# Designing a minibinder against the reductase component of p-hydroxyphenylacetate 3-hydroxylase

How does a small helical protein grip a surface that is only partly hydrophobic? This site, on the reductase component of an actinomycete p-hydroxyphenylacetate 3-hydroxylase, mixed nonpolar side chains with hydroxyls, charges of both signs and exposed backbone. A binder had to cover the nonpolar parts while replacing the hydrogen bonds that the polar parts made with water.

Target sequence: MAAPAPLDRDPISPPRFRHALGQFASGVTVVTTTTTAGPVGATVSAFCSLSLDPPLVLACLGRDRSMHRALTSAPGFGVSILASDQGVLARDFARPADRFAGVAHSPGRYGPHLDGAIAHLDCAVHEIRDGGDHVIVLGLVDAVAVHAGEPLLYAQGAFLDLPGPDWERAAASAPQEWLLSAPW

Starting binder, 71 residues: MKELDGFTEEELKKLAKESGYSLKTFKIRVKNFKKRYPKIDKEERKKLFIKIAKDPEKRNLEVVAYVEENR

Folding the sequences together gives this model.
């Protein structure tokens, strides 16, 4: 039996790193706030729940993004969890430029809620921590809303939908033990 | 007297109730606001925080403008 090959010692390149992380499926959000020059937003897939008490979430924002610059002054931010039919909107807010022209949105406590999203959160900034070329923004959630629809998913470099109608039956048969270990 | 960023315990209880927060959550928000805006004078920071707590949608820009004007 041949010995296994040594671990790859090449530097971690951005494409190699993104490829590996793309195997971890996630939802897609747009994080928003207001500025004296109007609303700003950024697409974020690096988003998760953090705590039930207090109710905390986190989002990772690139330091060069207008959204990060806005949060140096703004007291809070909105989170829109995108629906399966919002892939174009997700791409538009992933770009550096502000994309609010022609985008349907409604007021939130700290930033606009994108119309058509399946959930909105209103977050006060709890803390902003260094994370290399990103910051980790912790949000203290003070309002949530959930709407009808299916989530937009992101995995393997692509926007995806939930599987067909049978996924709810499969999920209902799944063991519940690992769900009980989650904070929510 | 034991204060939190210029708020007495009685003020915190009243404002939390008026703003729809538990006292625990309201205190966290006061602490976070002080941490975020340490350069704002204490009395002015208290006034700005009260505005945000009562009507964040309409008052957030006042805080942003104040911070940008006083950098």
């Amino acid at each position: 039996m041949a010995a296994p090959a040594p671990l790859d010692r090449d530097p971690i390149s951005p494409p190699r790193f993104r490829h590996a992380l793309g195997q971890f499926a996630s939802g897609v959000t747009v994080v928003t706030t207001t500025t004296t020059a109007g609303p700003v937003g950024a697409t974020v897939s690096a988003f998760c729940s953090l705590s039930l008490d207090p109710p905390l979430v986190l989002a990772c924002l690139g330091r060069d993004r207008s959204m990060h610059r806005a949060l140096t002054s703004a007291p809070g931010f909105g989170v829109s969890i995108l629906a399966s039919d919002q892939g174009v909107l997700a791409r538009d807010f992933a770009r550096p430029a502000d994309r609010f022209a022609g985008v349907a949105h409604s007021p939130g406590r700290y930033g606009p809620h994108l119309d058509g999203a399946i959930a909105h959160l209103d977050c006060a900034v709890h803390e902003i921590r260094d994370g290399g070329d990103h910051v980790i923004v912790l949000g203290l959630v003070d309002a949530v809303a959930v709407h009808a629809g299916e989530p937009l998913l992101y995995a393997q470099g692509a926007f995806l939908d939930l599987p067909g109608p049978d996924w709810e039956r499969a999920a209902a048969s799944a063991p519940q033990e690992w769900l009980l270990s989650a904070p929510w | 007297m034991k204060e939190l960023d210029g708020f007495t315990e009685e003020e915190l209880k009243k404002l939390a109730k008026e703003s729809g927060y538990s006292l625990k959550t309201f205190k966290i928000r006061v602490k976070n606001f002080k941490k975020r805006y340490p350069k704002i004078d204490k009395e002015e920071r208290k006034k700005l925080f009260i505005k945000i707590a009562k009507d964040p949608e309409k008052r957030n820009l006042e805080v942003v403008a104040y911070v940008e004007e006083n950098r």

All structures and effects here were computed, with each outcome decided by a prediction model's score for the interface and none by an assay. Each variant was compared with the parent sequence, meaning the best design up to that point.

## Variant 1: Y21F/R29Y

Y21F/R29Y was far inferior to the parent sequence by the score. Binder Y21, in a loop, had hydrogen-bonded to target D142. R29, in helix 2, had formed a salt bridge with the same aspartate, hydrogen-bonded to target Y110 and rested against target L140.

The variant could not be placed confidently on the target. Phenylalanine lacks the hydroxyl and tyrosine lacks the charge, so D142 may have been left poorly partnered, though the two effects could not be separated.

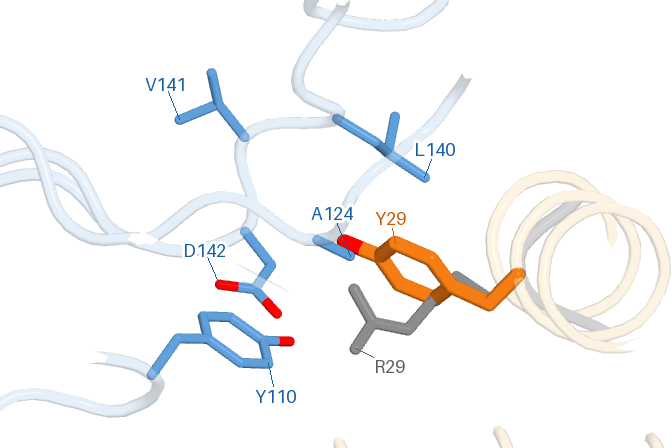
R29Y near target Y110, L140 and D142, with the variant laid onto the earlier pose (old side chain gray, new one orange, target residues blue). Dashes in these pictures mark polar contacts in a single prediction; a bond that most other predictions lack is treated as absent in the text.

## Variant 2: E57R/R71K

With E57R/R71K, computed binding went down sharply. Binder E57, in helix 4, had touched target P107 and shared a backbone hydrogen bond with target R109. Binder R71, the last residue, had hydrogen-bonded to target T72 and S73.

No reliable complex emerged. One change brought positive charge toward R109 and the other reduced hydrogen-bonding capacity, so either could have contributed.

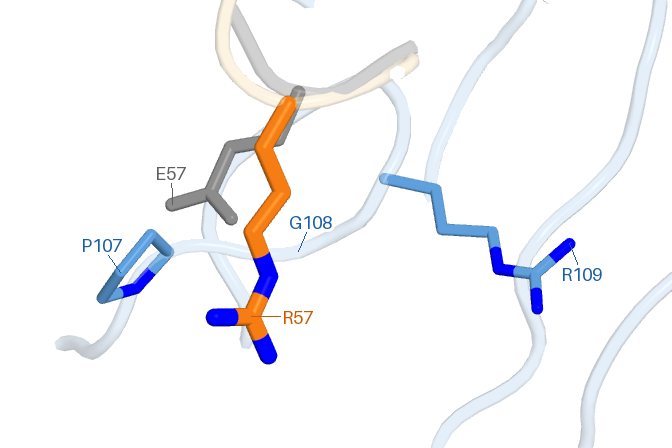
E57R beside target P107, G108 and R109.

## Variant 3: R36T

R36T was predicted to be damaging. From binder helix 2, R36 had reached the backbone of target L71 and A74 while lying against target V125. Arginine suits such a spot because its long stem packs and its tip donates hydrogen bonds to several carbonyls. Threonine was probably too short to do the same, and the binding mode became uncertain.

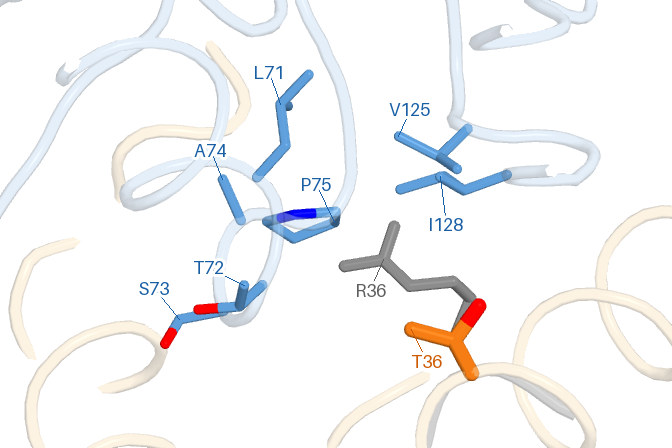
R36T laid onto the earlier pose, near target L71, A74 and V125.

## Variant 4: E68Q

Computed binding went down with E68Q. Binder E68, in helix 4, had hydrogen-bonded to T36 in a target loop. Glutamine is about the same size, but a neutral amide generally accepts hydrogen bonds less strongly than a carboxylate. That may have mattered, although the model gave no dependable pose in which to check it.

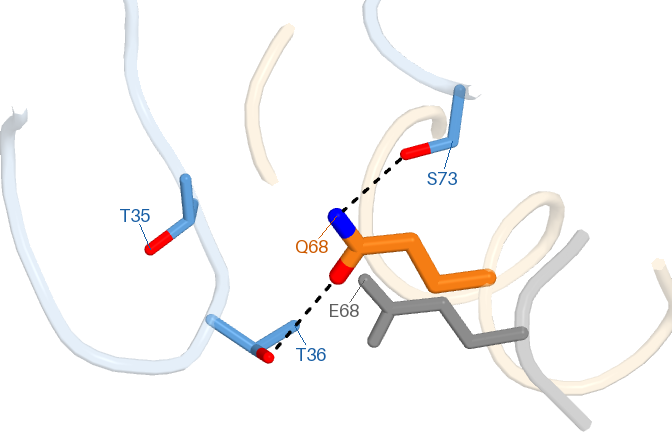
E68Q with target T35, T36 and S73.

## Variant 5: N32Y/R36Y

The score put N32Y/R36Y far below the parent sequence. Binder N32, one helical turn from R36, had touched and hydrogen-bonded to target H126. The two rings may have crowded the target strand carrying V125 and H126, and tyrosine could hardly reproduce R36's backbone bonds. Without a trustworthy structure or a separate test of each, the cause stayed open.

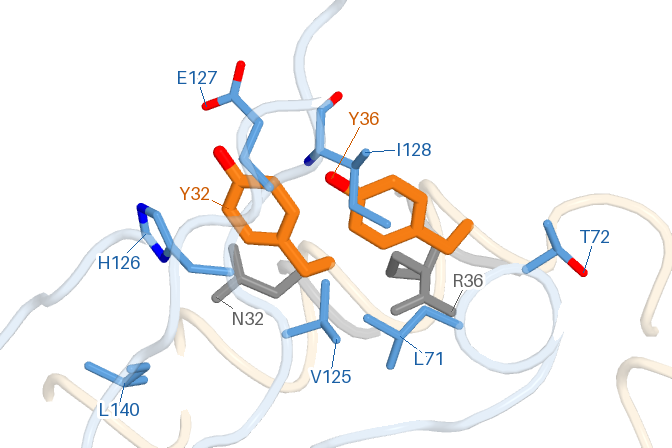
N32Y and R36Y laid onto the earlier pose, near target L71, V125 and H126.

## Variant 6: R36F

R36F was predicted to be severely damaging. Phenylalanine could in principle cover target V125, but its ring has no donors for the backbone of target L71 and A74. No convincing placement was found, suggesting that hydrophobic bulk could not replace arginine's polar contacts.

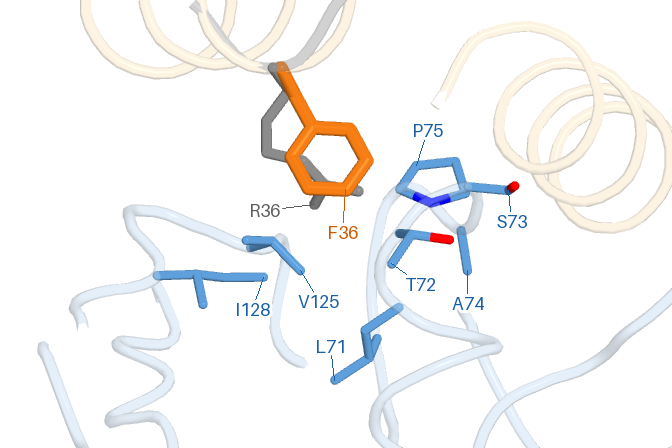
R36F laid onto the earlier pose, near target L71, A74 and V125.

## Variant 7: E57R

E57R alone was far inferior by the score. It therefore sufficed for a loss like that in variant 2, leaving the effect of R71K unknown. The parent's hydrogen bond to target R109 used backbone atoms, which arginine also has, so repulsion from R109 or excess bulk was the likelier problem. The predicted complex was too uncertain to tell which.

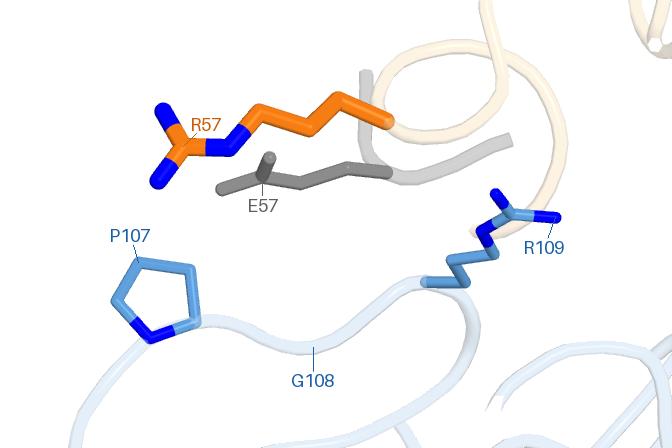
E57R laid onto the earlier pose, beside target P107, G108 and R109.

## Variant 8: L61P/A65R

Computed binding fell steeply with L61P/A65R. In binder helix 4, L61 had sat against target T34 and T35, while A65 only grazed target T36. Proline lacks the backbone NH that a helix needs, and arginine demands much more room than alanine. Either could have been why the model failed to settle on a pose.

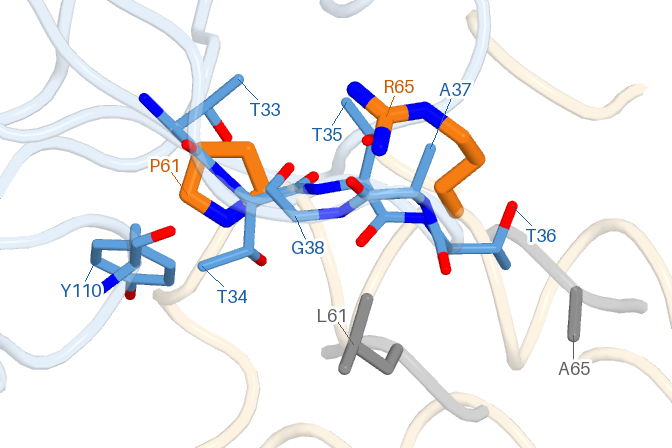
L61P and A65R laid onto the earlier pose, near target T34, T35 and T36.

## Variant 9: N32K

By the score, N32K was much inferior to the parent sequence. The short, neutral binder N32 had fitted against target H126 and hydrogen-bonded to it. Lysine may have overshot that partner or placed an unwelcome charge near binder R29 and R36. Its own contacts could not be established.

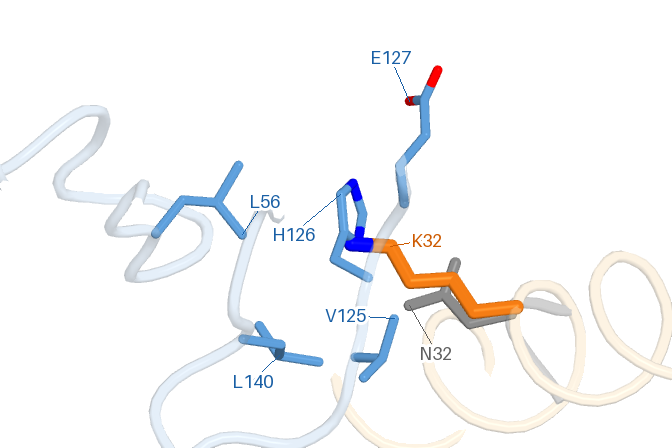
N32K laid onto the earlier pose, near target V125, H126 and E127.

## Variant 10: R29K

R29K was predicted to be strongly damaging, and the binder lost its well-defined placement. Lysine kept the positive charge, so charge alone seemed insufficient. Arginine's broad, flat tip can donate hydrogen bonds in several directions, which probably let it engage target D142 and Y110 together while the side chain covered target L140.

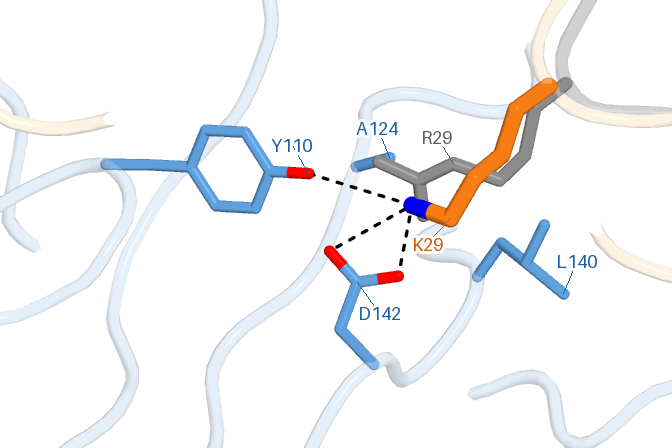
R29K among target Y110, A124, L140 and D142.

## Variant 11: N60T

N60T was predicted to be advantageous. Like the asparagine before it, T60 in binder helix 4 packed against target P75 and Y110 and hydrogen-bonded to the backbone of target R109. Nearby, binder L61 traded its contact with target T35 for one with target T36.

Threonine's methyl group may have suited the two rings while its hydroxyl preserved polarity, but the nearly unchanged contacts did not explain the gain. N60T entered the parent sequence.

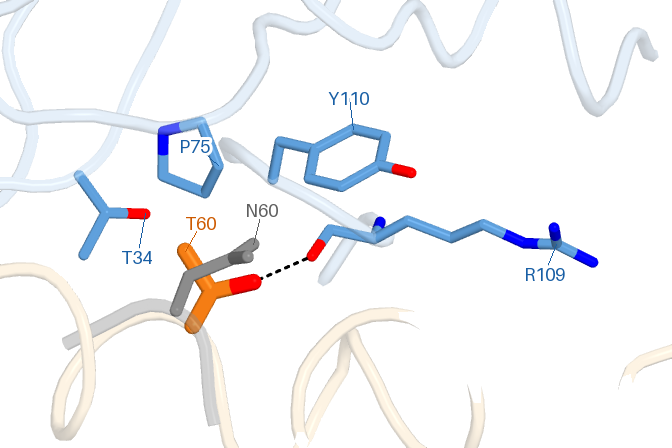
N60T with target T34, P75, R109 and Y110.

## Variant 12: R36N

R36N sent computed binding far down. Asparagine can donate hydrogen bonds, but it is neutral and much shorter than arginine, and no credible pose was obtained. Together with threonine and phenylalanine, it suggested that binder position 36 needed both reach and donors to meet the backbone of target L71 and A74.

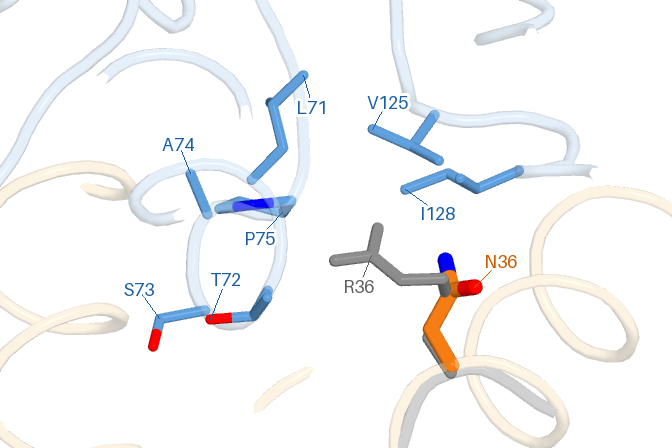
R36N laid onto the earlier pose, near target L71, A74 and V125.

## Variant 13: N32S/E57Q

N32S/E57Q was superior by the score. Binder S32 kept the packing and hydrogen bonding with target H126. Binder E57 had rested on target G108 and R109 in the current parent sequence, whereas Q57 touched target P107 and made a backbone hydrogen bond with R109, as E57 had in the starting design.

A small polar residue apparently sufficed at 32, and negative charge seemed dispensable at 57. Neither change could be credited alone, and both were carried forward.

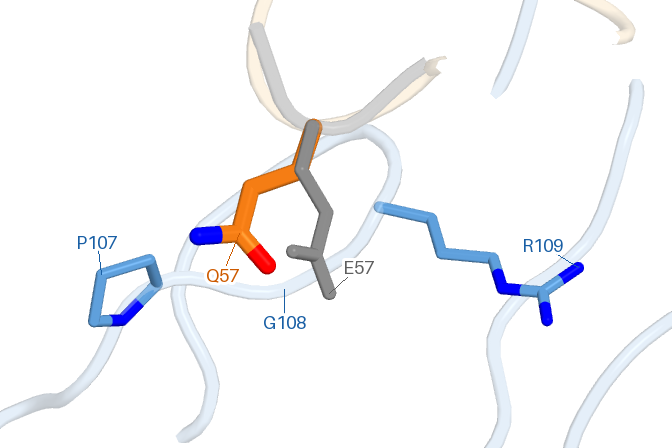
E57Q beside target P107, G108 and R109.

## Variant 14: V67S

A large drop in computed binding followed V67S. Binder V67, late in helix 4, had packed against target S73. Serine might seem a natural partner for another serine, yet the model found no firm arrangement. Valine's nonpolar bulk probably supplied a fit that the smaller side chain could not.

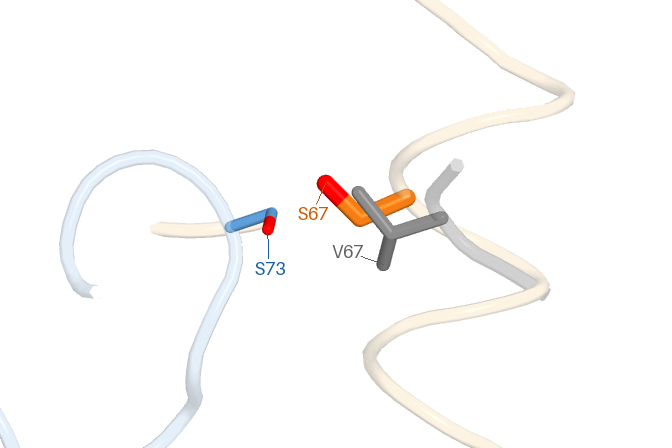
V67S next to target S73.

## Variant 15: R36P/P56E

R36P/P56E was predicted to be highly damaging. Proline at binder position 36 removed the donors for the target backbone and risked distorting helix 2. P56E removed a ring, early in binder helix 4, that had rested on target R109 and Y110.

The geometry was unresolved. Earlier losses at 36 made R36P a plausible cause, so little could be concluded about P56E.

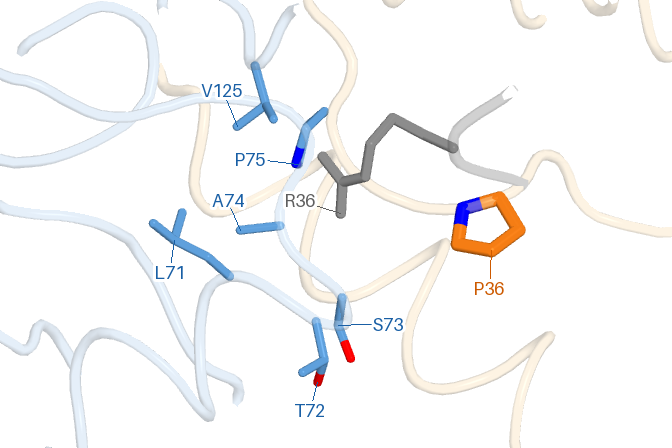
R36P laid onto the earlier pose, near target L71, A74 and V125.

## Variant 16: I52L

Computed binding went up with I52L. In binder helix 3, both the old and new side chains packed against target P75, and binder T25 gained a contact with target L140. Leucine branches farther from the backbone and generally favors helices more than isoleucine, so it may have allowed a small adjustment in fit. The change was kept.

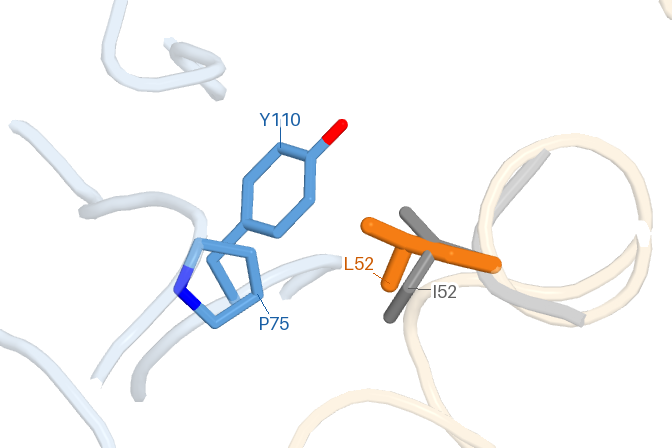
I52L with target P75 and Y110.

## The final design

The best design combined N32S, I52L, E57Q and N60T. It was far superior to the start by the score, and its interface was predicted with confidence.

Final sequence: MKELDGFTEEELKKLAKESGYSLKTFKIRVKSFKKRYPKIDKEERKKLFIKLAKDPQKRTLEVVAYVEENR

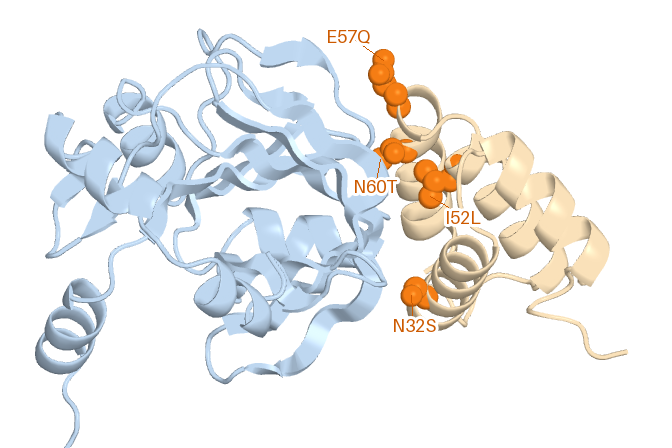
The final complex, with the target pale blue, the binder pale orange and the side chains that differ from the start as orange spheres.

## What this target wants from a binder

The predictions favored two arginines on binder helix 2: R29 for target D142, Y110 and L140, and R36 for the backbone of target L71 and A74. Lysine did not substitute at 29, nor did short or aromatic residues at 36. Binder Y21 also partnered D142, but was never tested alone.

Around target P75, the preferred side chains were leucine at binder 52 and threonine at 60, with T60 also bonding to the backbone of target R109. A small polar residue at binder 32 suited target H126, and glutamine at 57 suited target P107 to R109, with this pair supported only jointly. Farther along helix 4, the predictions favored keeping nonpolar V67 against target S73 and acidic E68 toward target T36.

They argued against lysine at binder 32 and arginine at 57 and, less conclusively, against adding proline within the contacting helices.